An arginine on a short loop, just ahead of a β-strand, is the landmark of this site on a DUF6431 domain-containing protein from Erysipelotrichales. Nearby lie a second loop, containing a proline, and a helix with exposed hydrophobic side chains. The binder is a 73-residue helical minibinder.

Target sequence: MIIISNDTVYLKKEFTQETYDQALIRVDMKGLECDCGSNGKLVKIGYYQRYYKTSTRKICIQIQRVMCKHCGRTHALFVECMVPSSMLLVTTQIELLRSYYNHRLEEFLMVYPTIERSNAFYVVKNYEKKWSKILKLTGLSLMDEEKKIIKVFIKKYQMQFMQMRSYSKIVSQLRLSEKLS

Starting binder sequence: GKARRIRLIKMRIAAQKRVRRMAKADYARNRRERARGNTPALRIEKEELRITIREARGRIRKFKRELRRVKAE

In silico complex, binder last:
């Protein structure tokens, strides 16, 4: 999958289909690279749906799929703030974690009544098992500005903060990105 | 304690009722707009709102069952 970095996702308080669509309008498809190393070979092949939990609704986002004409692999185009395999935006997850460690999880759940306690504990577990260690390794803190955390992972490490990945794969990507910098 | 647990569950129920109430209001607006032009975007929003209402109702039932259990302890 491919994560598109840009700032349009921060212009509105709530993430919507329009937020996603506006971020993709600015993407030059010829500039996107496939995992096979080819450039300019990605073509649009349809959409699939993912649901996201906002403070007021469960919303449906139509996510663009692409296929590499060189290798035949398919990719989903995610935008900054989206976390692959999660219904919770990375910004929502950061707010949740900060609330949890300040002993205010119940207040967070009142603000996000669409989020269940089990969703929250899954996020905390993913953070404690993997991402807390990764933050330490990268010199970042959970208390840093959220845009800074997100941009560092996307731009420097080519992954999303809190992405569902094995710890070993995350560390391998950190090492690769440090060599290339 | 027990009293704090009861208060928190009641607050969770109230929050779900707010979500349901807001989504029902948005559904009524969506229905009026679809009567004037049933676009794909409006059909998608209709389904979002139906799911939001259904899930809020389910959480209300779950929390009410939990509330009864805690009160009976």

All structures and outcomes here are computed rather than measured, with each mutation judged by how a structure prediction model rates the interface.

Helix 1 of the binder lies against the target's L109, M110 and P113, and helix 2 runs along target residues R57 to C60. The binder's D26, E45 and E48 form salt bridges with R57, while its E55 pairs with the target's K58 and its R59 and K62 with the target's E116. Each trial mutates the template, meaning the best design so far, and is compared with it.

Trial 1, I51→R/T52→Q, scores far below the template. In helix 2, I51 rests against the target's Y51 and K58, while T52 packs against R57 and hydrogen-bonds to the K58 backbone. The variant has no reliable binding pose, so its contacts are unknown. Arginine may be repelled by K58, and glutamine may be too long to replace threonine, but their effects cannot be separated.

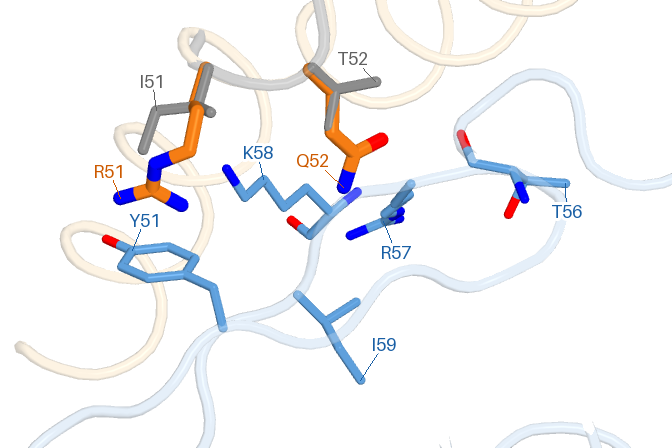
I51→R/T52→Q overlaid on the template's pose near target Y51, R57 and K58, with old side chains gray, new ones orange and target residues blue. Only one of the repeated predictions is pictured each time, with dashes for its possible hydrogen bonds; some don't hold up in repeat predictions, and the text doesn't count them.

In trial 2, M22→Y leaves predicted affinity about the same. The helix 1 methionine lies against the target's T56, whereas tyrosine makes no consistent contact. The packing on T56 therefore seems to contribute little, and the template is retained.

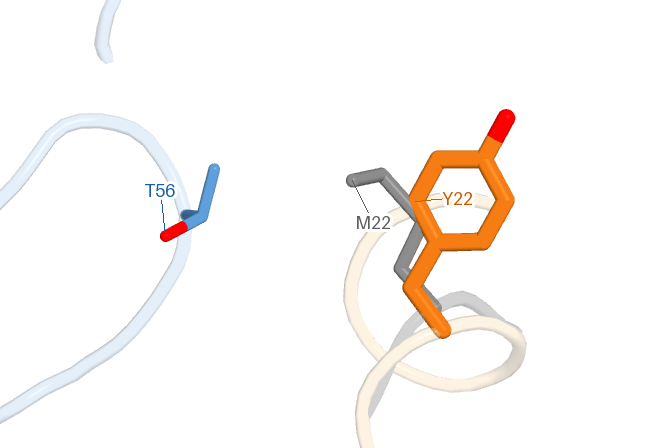
M22→Y beside target T56.

With D26→N in trial 3, predicted affinity falls sharply. D26, on helix 1, forms a salt bridge with the target's R57, and with asparagine the binder cannot be placed with confidence. An amide preserves the size of aspartate while removing its charge, so the comparison suggests that the negative charge itself matters.

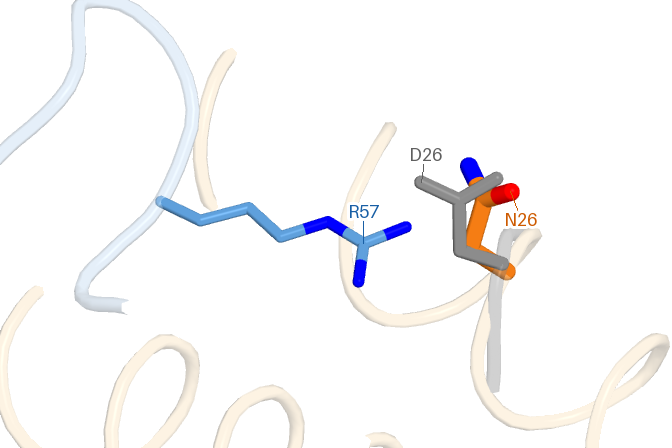
D26→N superimposed on the template's pose, with target R57.

Trial 4 makes T52→L, which is predicted to destabilize the complex severely. No dependable pose emerges. Leucine is larger than threonine and has no hydroxyl, so it may crowd the target's R57 and disrupt the hydrogen bond to the K58 backbone. A need for a small polar residue here would also fit trial 1.

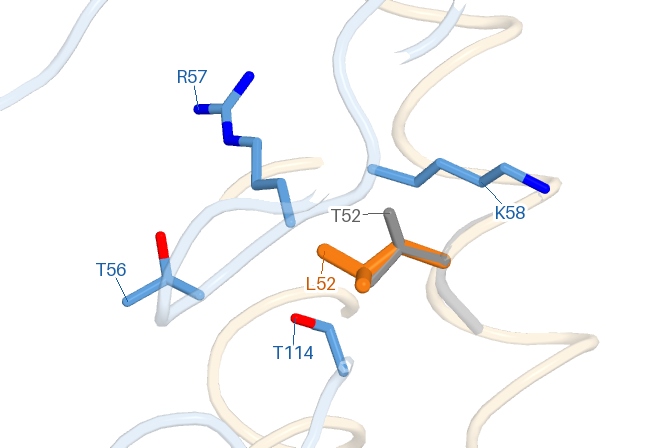
T52→L overlaid on the template's pose among target T56, R57, K58 and T114.

Trial 5 combines A15→N/E55→V, for a large predicted loss. A15, on helix 1, only grazes the target's M110 and P113, while E55, on helix 2, packs against K58 and pairs with its charge. The variant's pose is uncertain. Valine cannot form that salt bridge, and asparagine brings a polar group to a nonpolar patch, so either could be responsible.

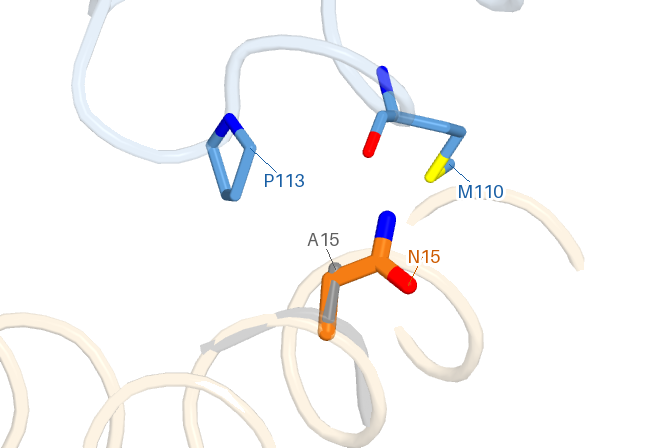
A15→N placed on the template's pose, next to target M110 and P113.

In trial 6, E55→D scores below the template. Aspartate keeps the salt bridge to the target's K58 but, being a methylene shorter, no longer packs against it. The lost packing may matter in this template, although the binder's I44 gains contact with the target's Q62 and its R59 with E116. The starting design remains the template.

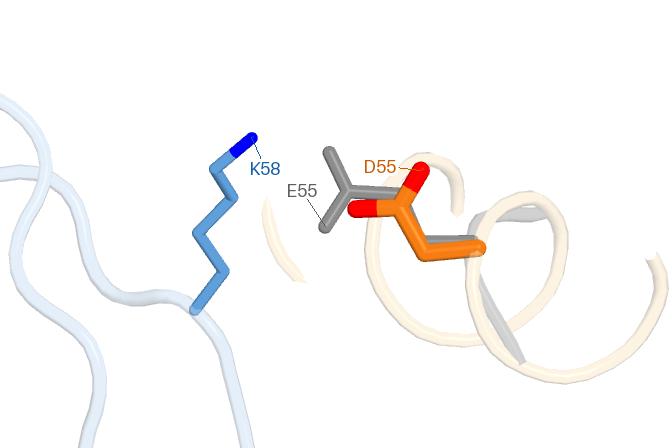
E55→D beside target K58.

Trial 7 introduces M22→E, and predicted affinity rises. The contact with the target's T56 gives way to a marginal one with R57. Elsewhere, the binder's R29 loses its unfavorable proximity to R57, but E45 and E48 lose their salt bridges to it. These contacts do not clearly explain the gain, though an added acid may suit this basic loop and offset some of the binder's own positive charge. The variant becomes the template.

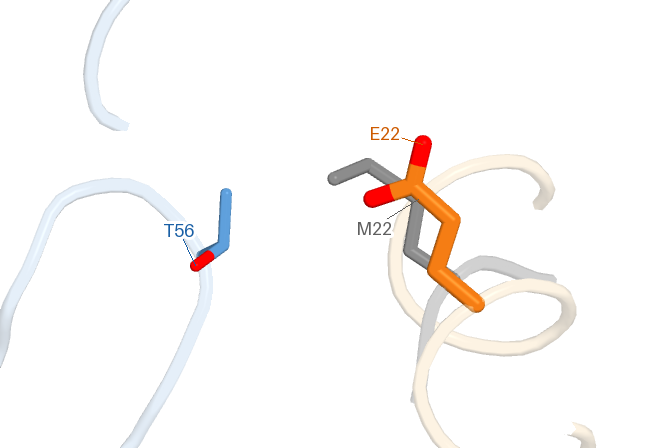
M22→E near target T56.

For M11→E/Q16→M in trial 8, predicted affinity decreases steeply. Both positions are on helix 1, where M11 packs against the target's M110 and Q16 hydrogen-bonds to the P113 backbone. The variant cannot be docked reliably. Placing a charge against M110 is a plausible cause, but the loss of a polar side chain at position 16 may also contribute.

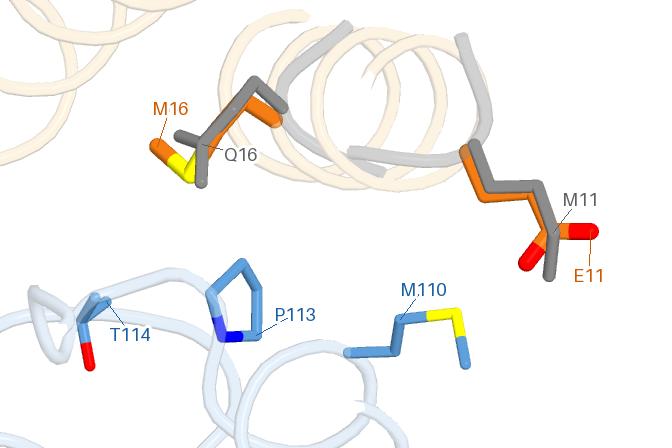
M11→E/Q16→M with target M110, P113 and T114.

Trial 9, Q16→N, yields a predicted gain. The shorter amide gives up the hydrogen bond to the target's P113 backbone and only brushes that residue, while the binder's A15 now packs against the proline. E45 recovers its salt bridge with R57, although R29 again approaches that arginine and R59 loses its hydrogen bond to T114 and salt bridge to E116. The exchange is mixed, but a shorter side chain may let helix 1 sit more comfortably on P113. N16 joins E22 in the template.

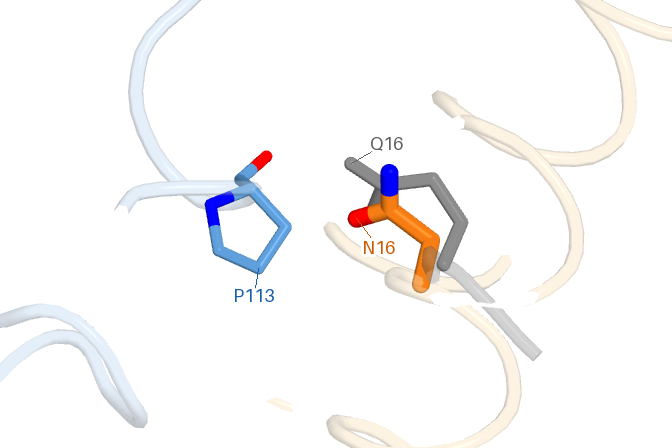
Q16→N beside target P113.

In trial 10, I44→M/E47→M is predicted to stabilize the complex. On helix 2, M44 keeps the packing that isoleucine made against the target's C60 and Q62. M47 reaches C60, whereas glutamate only skimmed Y51. The binder's R12 also gains a hydrogen bond to the I115 backbone, and E45 now packs against R57. Flexible, nonpolar methionines plausibly cover the strand around C60 more fully, though neither mutation is tested alone. Both are carried forward.

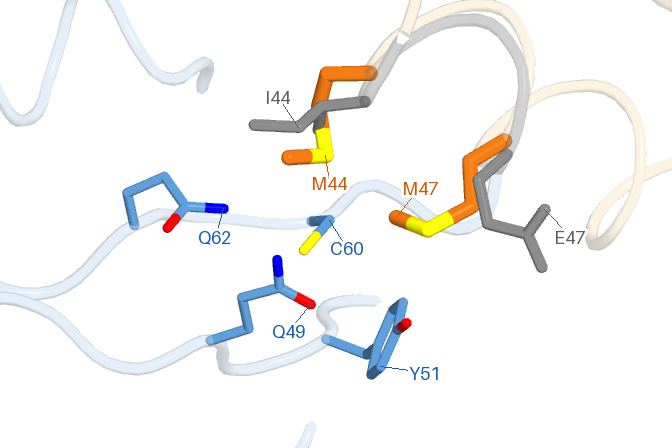
I44→M/E47→M with target Q49, Y51, C60 and Q62.

Predicted affinity falls in trial 11, with I51→A. Isoleucine lies against the target's Y51 ring and K58 side chain, and alanine hardly reaches either. E45 also loses its packing and salt bridge with R57, while R29 is no longer near that residue. Hydrophobic bulk at binder position 51 appears to help seat helix 2, and the template keeps isoleucine.

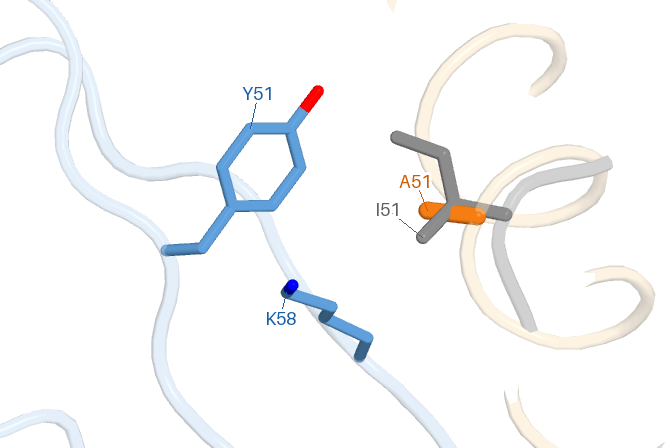
I51→A facing target Y51 and K58.

Trial 12 repeats E55→D on the current template, and predicted affinity is essentially unchanged. Again the salt bridge with the target's K58 survives and the packing is lost, and this time the binder's R54 comes near the like charge of K58. The contacts do not explain why this mutation is tolerated here but costly in trial 6. The value of the longer side chain seems to depend on the surrounding sequence, and E55 stays.

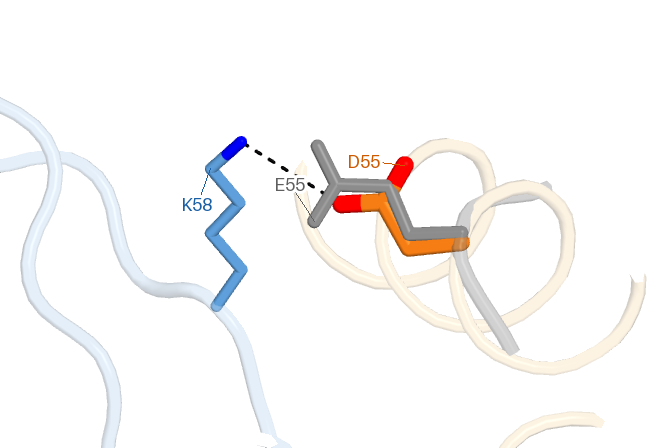
E55→D in the updated template, beside target K58.

Trial 13, A15→I/E48→Y, scores far below the template. A15 packs against the target's P113, while E48, on helix 2, lies against I59 and hydrogen-bonds to the C60 backbone. The variant finds no convincing pose. A β-branched residue may fit poorly against the proline, or an aromatic ring may disrupt the contact with the strand, and the pair cannot distinguish these explanations.

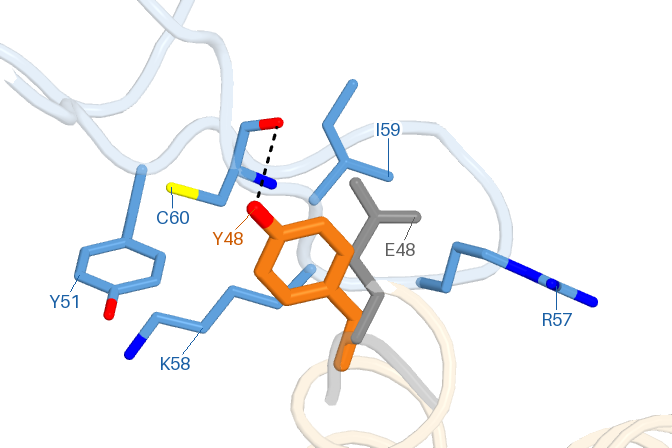
E48→Y with target Y51, R57, K58, I59 and C60.

In trial 14, Y27→L scores level with the template. Neither residue at this helix 1 position makes a persistent contact with the target, which probably explains the indifference. The mutation is not adopted.

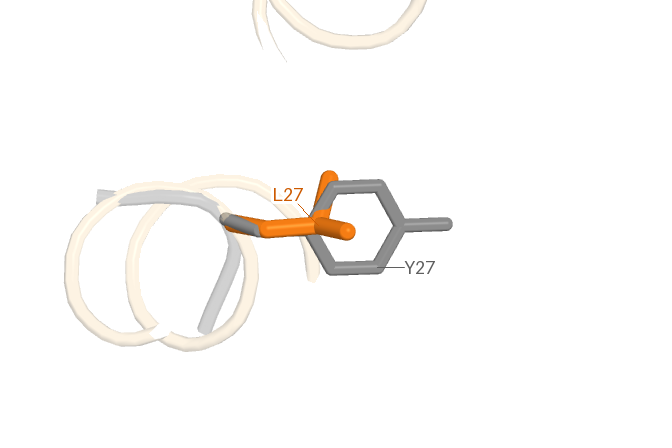
Y27→L, with no target residue close enough to be drawn.

Trial 15 makes E48→K, and the predicted loss is large. The binder no longer has a well-defined pose. Glutamate can accept a hydrogen bond from the target's C60 backbone, whereas the lysine side chain cannot, and lysine adds positive charge near R57 and K58. A need for an acidic acceptor here would also account for trial 13, without clearing A15→I.

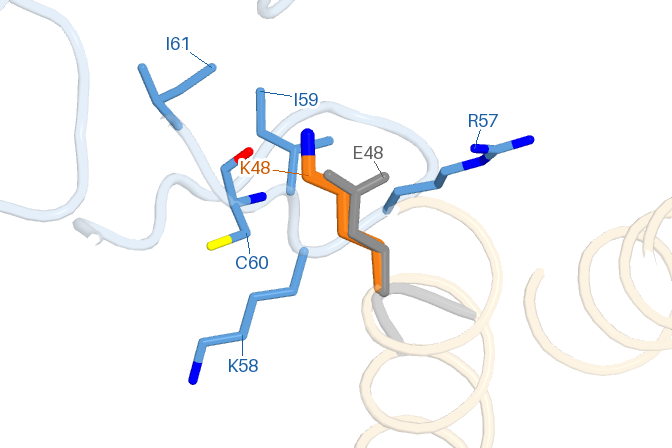
E48→K overlaid on the template's pose, along target residues R57 to I61.

With A15→L/F63→H in trial 16, predicted affinity holds steady. Leucine keeps the contact with the target's P113 and extends to M110. On helix 2, histidine hydrogen-bonds to the target's E116, where phenylalanine had no stable contact. The binder's R12 trades its packing on L109 for packing on P113 and hydrogen bonds to the backbones of both, while E45 stops packing on R57 and R29 moves away from it. Position 15 can thus accommodate a larger nonpolar residue, but the pair brings no net benefit and is not kept.

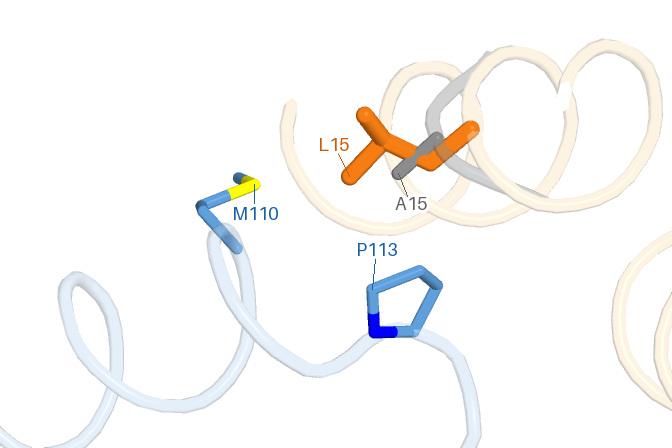
A15→L against target M110 and P113.

Trial 17 tests F63→H alone, with no appreciable change in predicted affinity. The hydrogen bond to the target's E116 forms again, R12 bonds to the L109 backbone, and N16 packs against P113. A hydrogen bond at the rim of an interface competes with water and may add little. The result also suggests that A15→L was roughly neutral in trial 16. The template is unchanged.

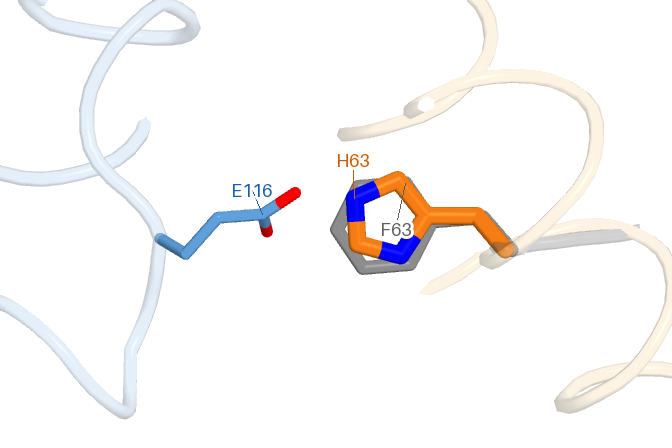
F63→H beside target E116.

The best design is therefore the template from trial 10, carrying Q16→N/M22→E/I44→M/E47→M. It scores far above the starting design, and its interface is predicted with confidence.

Final binder sequence: GKARRIRLIKMRIAANKRVRREAKADYARNRRERARGNTPALRMEKMELRITIREARGRIRKFKRELRRVKAE

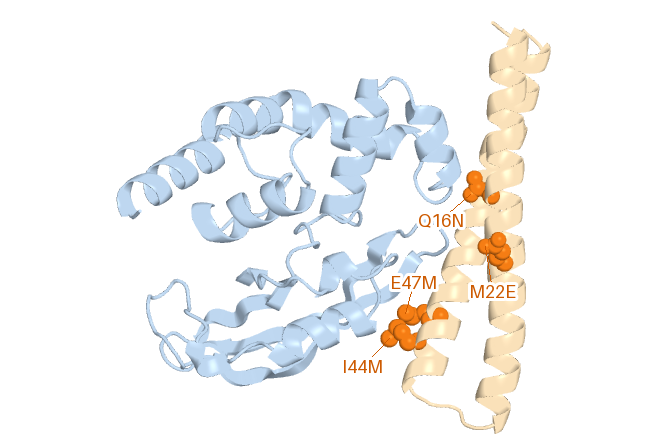
The whole final complex, with the target pale blue, the binder pale orange and side chains that differ from the start shown as orange spheres.

For this target, the predictions favor acidic and small polar binder residues along the stretch from R57 to C60. The clearest cases are D26, which pairs with the target's R57, T52, which hydrogen-bonds to the K58 backbone, and E48, which hydrogen-bonds to the C60 backbone. An acid at binder position 55 pairs with K58, with glutamate the safer choice. Nonpolar side chains are favored beside these polar contacts: isoleucine at 51 against the target's Y51 and K58, and methionines at 44 and 47, supported only as a pair, over C60.

On helix 1, the predictions prefer glutamate at 22 and asparagine at 16, and accept alanine or leucine at 15 against the target's P113. The binder's M11 and R12 cover the target's M110 and L109, although their individual contributions are untested. The changes to avoid are neutralizing D26, reversing the charge of E48, replacing T52 with a bulkier nonpolar residue and trimming I51 to alanine. The substitutions tried at positions 27 and 63, away from the core of the interface, make little predicted difference.